Client: The target is N-alpha-acetyltransferase 38, the NatC auxiliary subunit: MRIKMTDGRILIGAFVCTDKDRNIILGSCDEYVNSPDSDEKEEPRVLGLAMVPGHHIVSIEIDDPET

The starting antibody Fv, numbered sequentially along each chain, is: VH: DVQLQESGPGLVKPSQSLSLTCSVTGYSSTGYIRWSWIRQFPGNKLEWMGYINNQDLTNFNPSLKSRFSITRDTSKNQFFLKLNSVTTEDTATYYCTRSESSNPRMDFWGQGTSVTVSS VL: DIQLTQTTSSLSASLGDRVTISCRASQDIFNLLNWYQQKPDGTVKLLIYYASRLQSGVPSRFTASGSGRDYSLAISNLEQEDIATYFCQQYLVGPFTFGGGTKLEIK

Backbone model:
Amino acid sequence: MRIKMTDGRILIGAFVCTDKDRNIILGSCDEYVNSPDSDEKEEPRVLGLAMVPGHHIVSIEIDDPET
Amino acid sequence: DVQLQESGPGLVKPSQSLSLTCSVTGYSSTGYIRWSWIRQFPGNKLEWMGYINNQDLTNFNPSLKSRFSITRDTSKNQFFLKLNSVTTEDTATYYCTRSESSNPRMDFWGQGTSVTVSS
Amino acid sequence: DIQLTQTTSSLSASLGDRVTISCRASQDIFNLLNWYQQKPDGTVKLLIYYASRLQSGVPSRFTASGSGRDYSLAISNLEQEDIATYFCQQYLVGPFTFGGGTKLEIK
Repeated sequence: MRIKMTDGRILIGAFVCTDKDRNIILGSCDEYVNSPDSDEKEEPRVLGLAMVPGHHIVSIEIDDPET
Repeated sequence: DVQLQESGPGLVKPSQSLSLTCSVTGYSSTGYIRWSWIRQFPGNKLEWMGYINNQDLTNFNPSLKSRFSITRDTSKNQFFLKLNSVTTEDTATYYCTRSESSNPRMDFWGQGTSVTVSS
Repeated sequence: DIQLTQTTSSLSASLGDRVTISCRASQDIFNLLNWYQQKPDGTVKLLIYYASRLQSGVPSRFTASGSGRDYSLAISNLEQEDIATYFCQQYLVGPFTFGGGTKLEIK
């Protein structure tokens, strides 16, 4: 699962669950900064288990239609 | 399709560094791919050592502390293991693997290379 | 670290049998569990991911289920090629640990 955030961050991990407030929990999560032209040097980082607030979600991508 | 092959020395002396190469051939997808090292000890126990991804993010097993690193050479479709200050407890078969960060399953494995740490 | 326990280290069964291999996690892993097959020559293949999803190219006689801490792999209509060691692996959080393995032999 790939989640794009309102602040330009990208979170990538395995879906665990959602809650009633439409937050998403990811396991094995990595975080990326969506700012390739920035002079600021923000490197990607390991989050592990992450809660993604639903109101900060721009888009959700699921890339594996395996059967 | 994607194929992985480990290479490197089969025998290393204690206190030296172990260096292994994983060569990737076939299809290499762009995106959020994890390139991992796994080792299997005598007695069959498997240990996840860590990964490097296509964005150079690394994640290592804390049990390896600062002894372990992974690097890559994108021009050659290779990634590398380096393990410093080896002991006989590092004797194992070493595998390289591929997985997708969005669905972490190791869907491609190398054949494995046996490494013995001995005087 | 999350520990995975495969209490049965070795199984013996006959051709055509159905067997079940168990894996128990030290905590809830929310179906973030893979199953791997390691043949006697050392080659490893992914069988199952996300606890129950069959990897492409794996025979449908392999099935898997579970939730919470308890997971299982079942193999129906055992064939000679199923002689292997079977490992579970969790991928909820690092380090991404493996079970101790279950060796399957055909008698």

Consultant: All structures and outcomes here are computed, so each verdict reflects a predicted interface and no laboratory measurement.

Client: What does H:L57I/L:Y50R do? Heavy-chain H:L57 rests against target D30, P44, R45 and V46, and light-chain L:Y50 hydrogen-bonds to the target's F15 backbone.

Consultant: Predicted affinity falls. Arginine keeps the backbone bond, but isoleucine reaches only target Y32 and P44. Branching nearer the backbone may suit this patch poorly, though either substitution could be responsible.

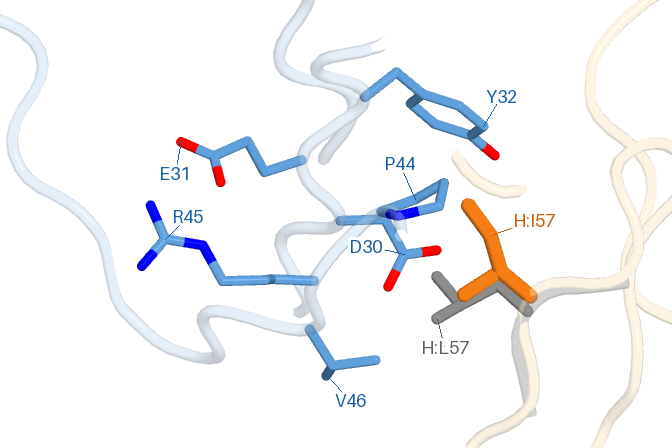
H:L57I near target D30, P44, R45 and V46, with the old side chain gray, the new one orange and target residues blue. Here and below, any dashes link polar atoms that lie close in one sampled model; only those that persist from model to model count as bonds in the text.

Client: And H:T30Y/H:Y32I/L:Y91F? H:T30 has no stable contact, H:Y32 touches target R2, I12 and Y32, and L:Y91 meets target A14.

Consultant: The candidate scores level with the start, which remains the working design. H:Y30 finds no partner, H:I32 loses R2, and L:F91 keeps A14, a contact that apparently needs no hydroxyl.

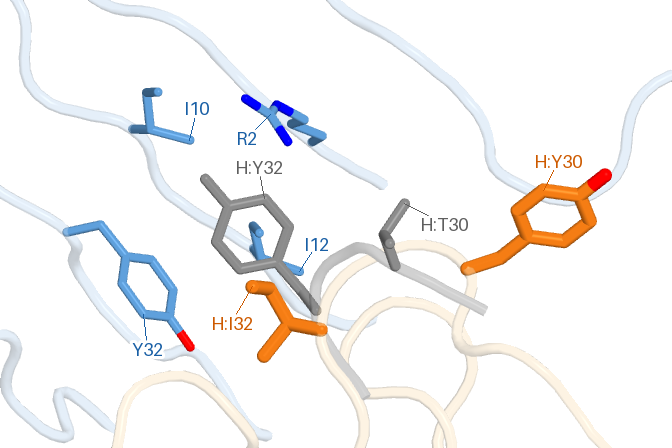
H:Y32I and H:T30Y with target R2, I12 and Y32.

Client: What about H:L57W/L:L54I/L:S56N? H:L57 covers the patch around target P44, L:L54 makes no lasting contact, and L:S56 grazes target E66.

Consultant: The modelled interaction gets weaker. Tryptophan trades target D30 for E43, neither new light-chain residue engages, and L:Y50 loses its backbone bond. The bulky ring may shift the fit.

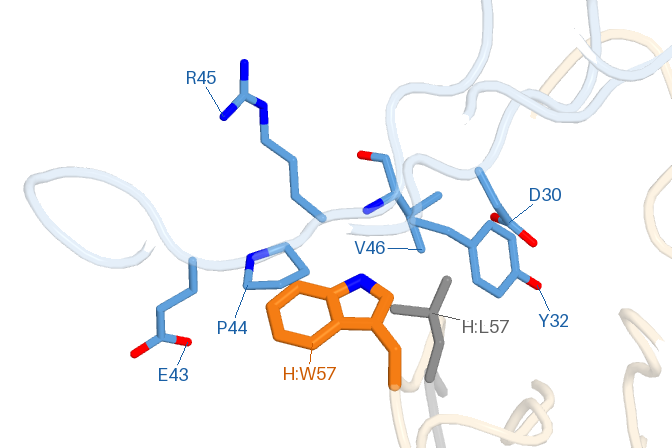
H:L57W beside target D30 and E43 through V46.

Client: How does H:W35D/H:N103G fare? Neither original residue touches the target consistently.

Consultant: It is predicted to boost binding and becomes the working design. H:D35 makes no contact, while H:G103 brushes target A14, S28 and D63. H:R34 gains a hydrogen bond to the target's I12 backbone, and H:E100 no longer crowds the like-charged D63, although hydrogen bonds to target S28 and M1 are lost. Glycine may let the loop settle better, but the two effects cannot be separated.

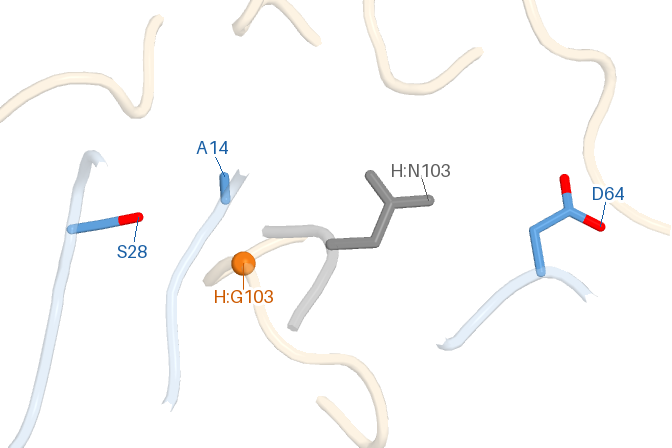
H:N103G with target A14, S28 and D64.

Client: Take H:Y32I/L:Y91F/L:F96Y. H:Y32 contacts target R2, I12 and Y32; L:Y91 touches A14 and bonds to S28 through its backbone; L:F96 lies against S28.

Consultant: Predicted affinity holds steady, so nothing carries forward. Isoleucine retains only I12, while both light-chain rings keep their partners. New light-chain contacts with target A14 and L49 may offset lost hydrogen bonds to its I12 and F15 backbones.

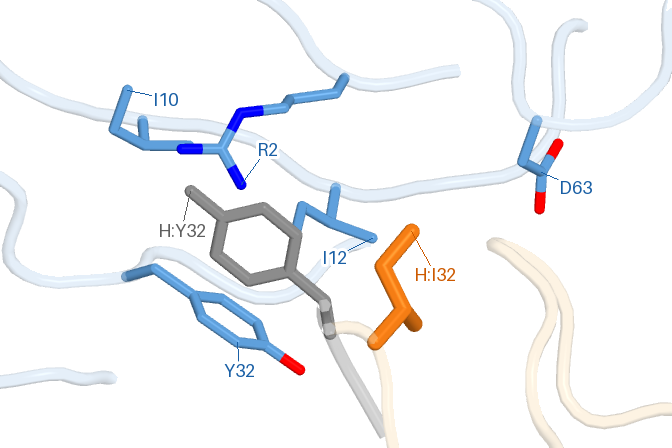
H:Y32I near target R2, I12 and Y32.

Client: And H:S101F/L:Y91F? H:S101 skims target D63, and L:Y91 meets A14 and S28.

Consultant: It ties with the working design, which stays. H:F101 presses against D63, and L:F91 preserves both contacts. A nonpolar ring probably gains little from an acidic neighbour.

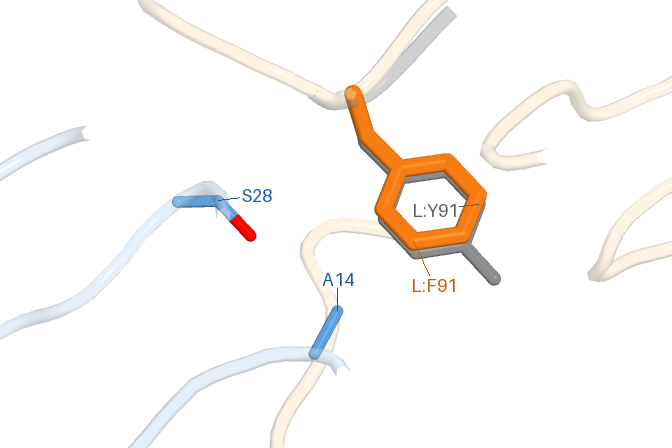
L:Y91F with target A14 and S28.

Client: What happens with H:S101K/L:L92W? H:S101 lightly touches target D63, and L:L92 makes a backbone-to-backbone hydrogen bond with target S28.

Consultant: Predicted affinity falls sharply. Lysine contacts D63 without forming a salt bridge. Tryptophan reaches target V16, G27 and L49, but the S28 bond disappears. Its bulk may push the backbones apart, though lysine could share the blame.

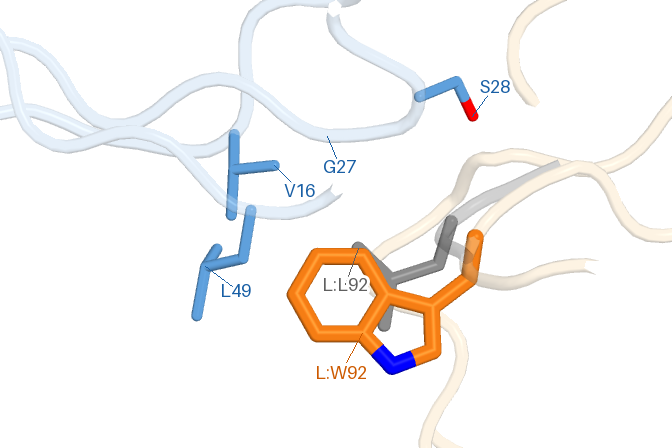
L:L92W among target V16, G27, S28 and L49.

Client: Consider H:L57I/H:N59Q/L:L32F. H:L57 spans target D30 and P44 through V46, H:N59 touches V46, and L:L32 touches A14.

Consultant: This scores far below the working design. The complex is too uncertain to read contacts from. Disturbing three packing positions together may be too much, but the cause is unresolved.

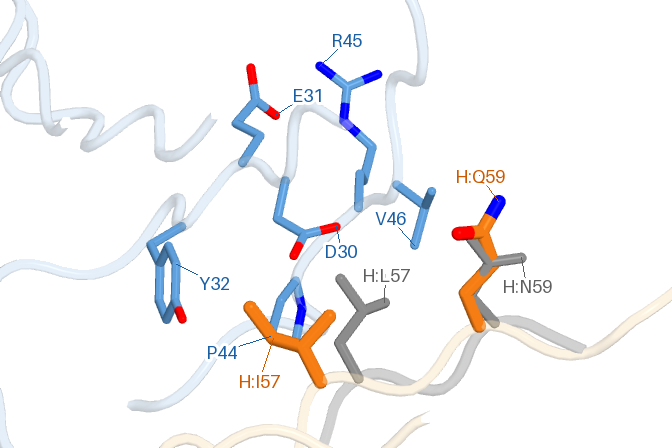
H:L57I and H:N59Q with target D30, P44, R45 and V46.

Client: What of H:D107E/L:Y91F/L:F96Y? H:D107 has no regular partner, L:Y91 meets target A14 and S28, and L:F96 meets S28.

Consultant: The candidate is superior by the score, and all three substitutions join the working design. H:E107 stays out of contact, both rings keep their partners, and L:Y50 gains packing with A14, while some heavy-chain contacts with target Y32 and I12 vanish. The contacts do not explain the gain. The same light-chain pair was neutral alongside H:Y32I, so credit remains unassigned.

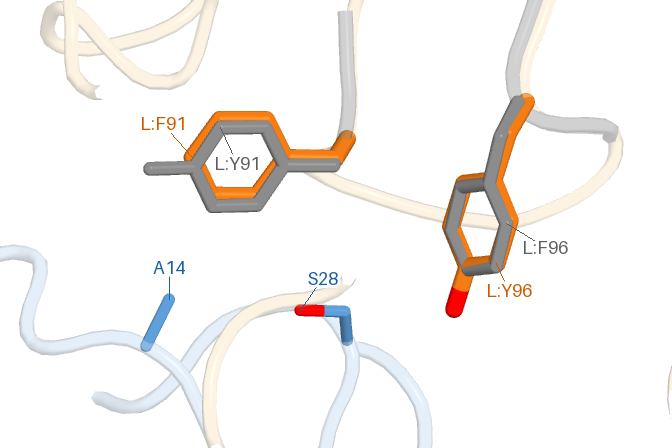
L:Y91F and L:F96Y beside target A14 and S28.

Client: And H:Y32F/L:F30M? H:Y32 now touches target R2, I12 and D63, and L:F30 sits against target V16.

Consultant: It is predicted to diminish binding. H:F32 keeps R2 and I12 but loses D63, and methionine still meets V16. The missing hydroxyl may matter beside the acid, or the flexible methionine may cover valine less well than a ring.

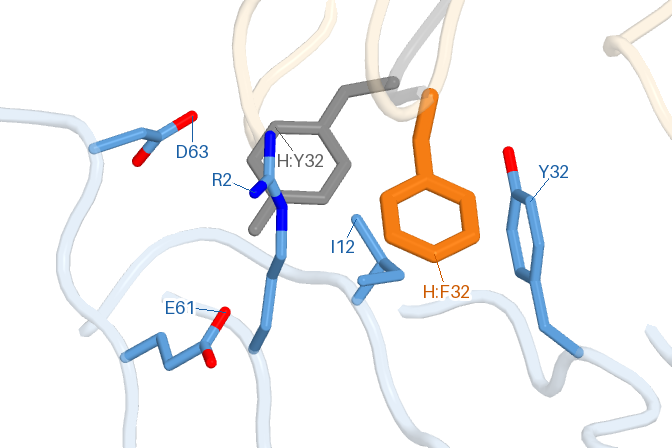
H:Y32F near target R2, I12 and D63.

Client: How about H:S101F/L:G94S? H:S101 grazes target D63, while L:G94 lacks a consistent contact.

Consultant: The modelled interaction weakens. Phenylalanine leans on D63, serine finds no partner, and H:S102 loses its packing with target M1 and its backbone bond to D63. Since H:S101F appeared in a neutral candidate, losing glycine's flexibility is a possible cause, though the background has changed.

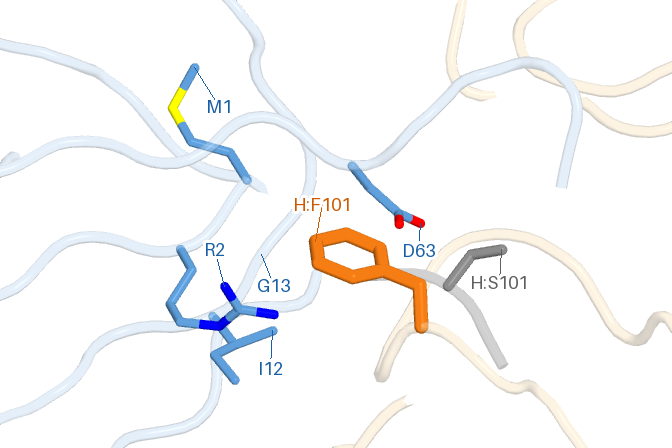
H:S101F with target M1 and D63.

Client: Suppose it is H:Y32I/H:S101F/L:G94S, also replacing the tyrosine that touches target R2, I12 and D63?

Consultant: Predicted affinity drops steeply against the working design. H:I32 keeps only I12, H:F101 meets D63 and D64, and L:S94 remains unengaged. H:N54 and H:Q55 lose hydrogen bonds to target Y32 and V33. Only H:Y32I distinguishes this from the previous candidate, so the tyrosine seems to matter here, despite being replaceable in earlier combinations.

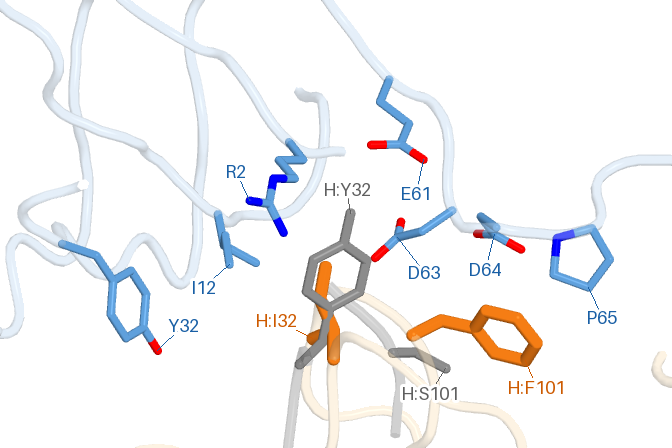
H:Y32I and H:S101F near target R2, I12, D63 and D64.

Client: What does H:Y32F/H:L57V give? H:Y32 reaches target R2, I12 and D63, and H:L57 covers D30 and P44 through V46.

Consultant: It is greatly inferior by the score. Phenylalanine again loses D63, valine loses D30 and V46, and the salt bridge from H:R105 to target D64 breaks. Valine is probably too short to span the patch, though its effect is not isolated.

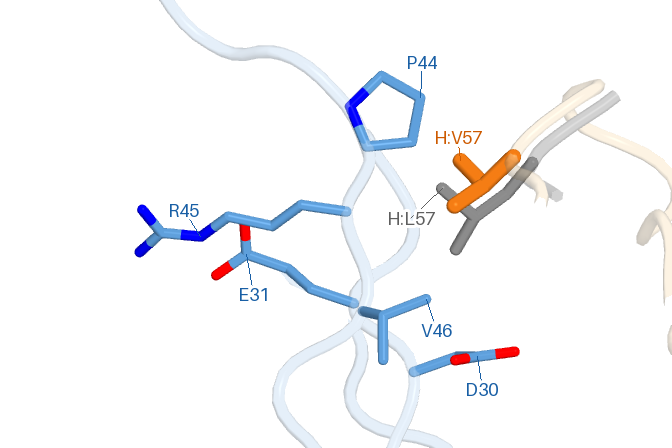
H:L57V with target D30, P44, R45 and V46.

Client: And H:D35W/H:Q55D? H:D35 has no stable target contact, while H:Q55 lies against target Y32 and hydrogen-bonds to the V33 backbone.

Consultant: The modelled interaction gets much weaker. The restored tryptophan makes no contact, and H:D55 keeps Y32 but loses the V33 bond. Aspartate is shorter, lacks glutamine's side-chain donor and adds negative charge near an acidic target. Undoing H:W35D may also contribute.

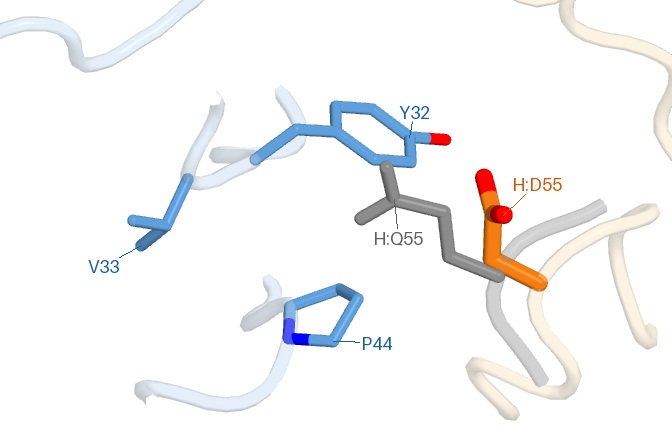
H:Q55D beside target Y32 and V33.

Client: What about H:N53D/L:L92K? H:N53 brushes target D30 and Y32, and L:L92 bonds backbone to backbone with target S28.

Consultant: Predicted affinity plunges, and no reliable arrangement of the complex emerges. Aspartate might repel D30, or lysine might sit poorly near the target's nonpolar V16 and L49, but both explanations are conjecture.

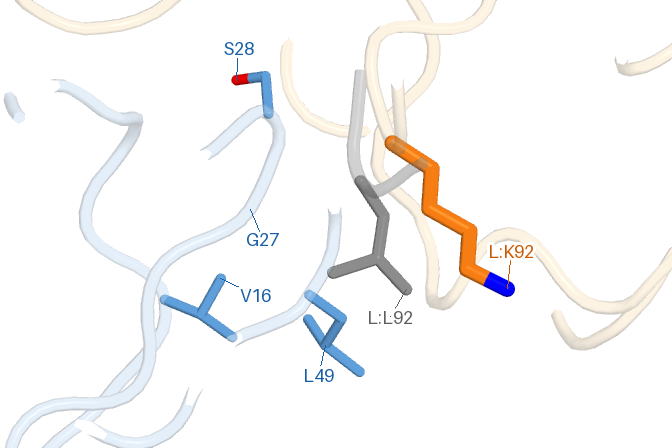
L:L92K near target V16, S28 and L49.

Client: Which design is best overall?

Consultant: The working design carrying H:W35D/H:N103G/H:D107E/L:Y91F/L:F96Y. It scores far above the start, with moderate confidence in its predicted interface.

Its sequence is: VH: DVQLQESGPGLVKPSQSLSLTCSVTGYSSTGYIRDSWIRQFPGNKLEWMGYINNQDLTNFNPSLKSRFSITRDTSKNQFFLKLNSVTTEDTATYYCTRSESSGPRMEFWGQGTSVTVSS VL: DIQLTQTTSSLSASLGDRVTISCRASQDIFNLLNWYQQKPDGTVKLLIYYASRLQSGVPSRFTASGSGRDYSLAISNLEQEDIATYFCQQFLVGPYTFGGGTKLEIK

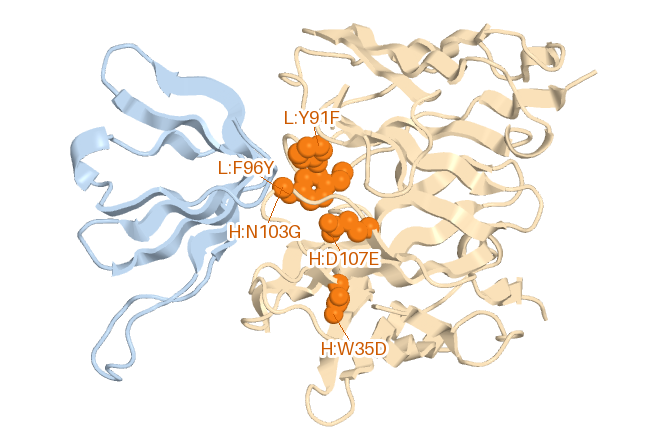
The whole final complex, with the target pale blue, the binder pale orange and side chains that differ from the start as orange spheres.

Client: So what does this target want from a binder?

Consultant: The predictions favor polar partners around target D30, Y32 and V33. H:R34 supplies a salt bridge to D30 and H:Y51 a hydrogen bond, while the amides of H:N54 and H:Q55 bond to Y32 and the V33 backbone. Nearby, they favor leucine at H:57, since every candidate with isoleucine, valine or tryptophan there scores lower.

Around target M1, R2, I12, D63 and D64, the favored set is tyrosine at H:32, a small hydrogen-bonding serine at H:102 and a positive arginine at H:105. On the light chain, L:F30, L:L32 and L:V93 offer nonpolar surfaces to target V16, A14 and L49. Rings at L:91 and L:96 meet A14 and S28, and leucine at L:92 accommodates the backbone bond to S28.

The predictions disfavor combinations with acids at H:53 or H:55, tryptophan or lysine at L:92, or serine at L:94. They favor keeping H:D35 with H:G103, and H:E107 with L:F91 and L:Y96, even though these add little direct contact. Because substitutions always come in groups, preferences at single positions remain inferences.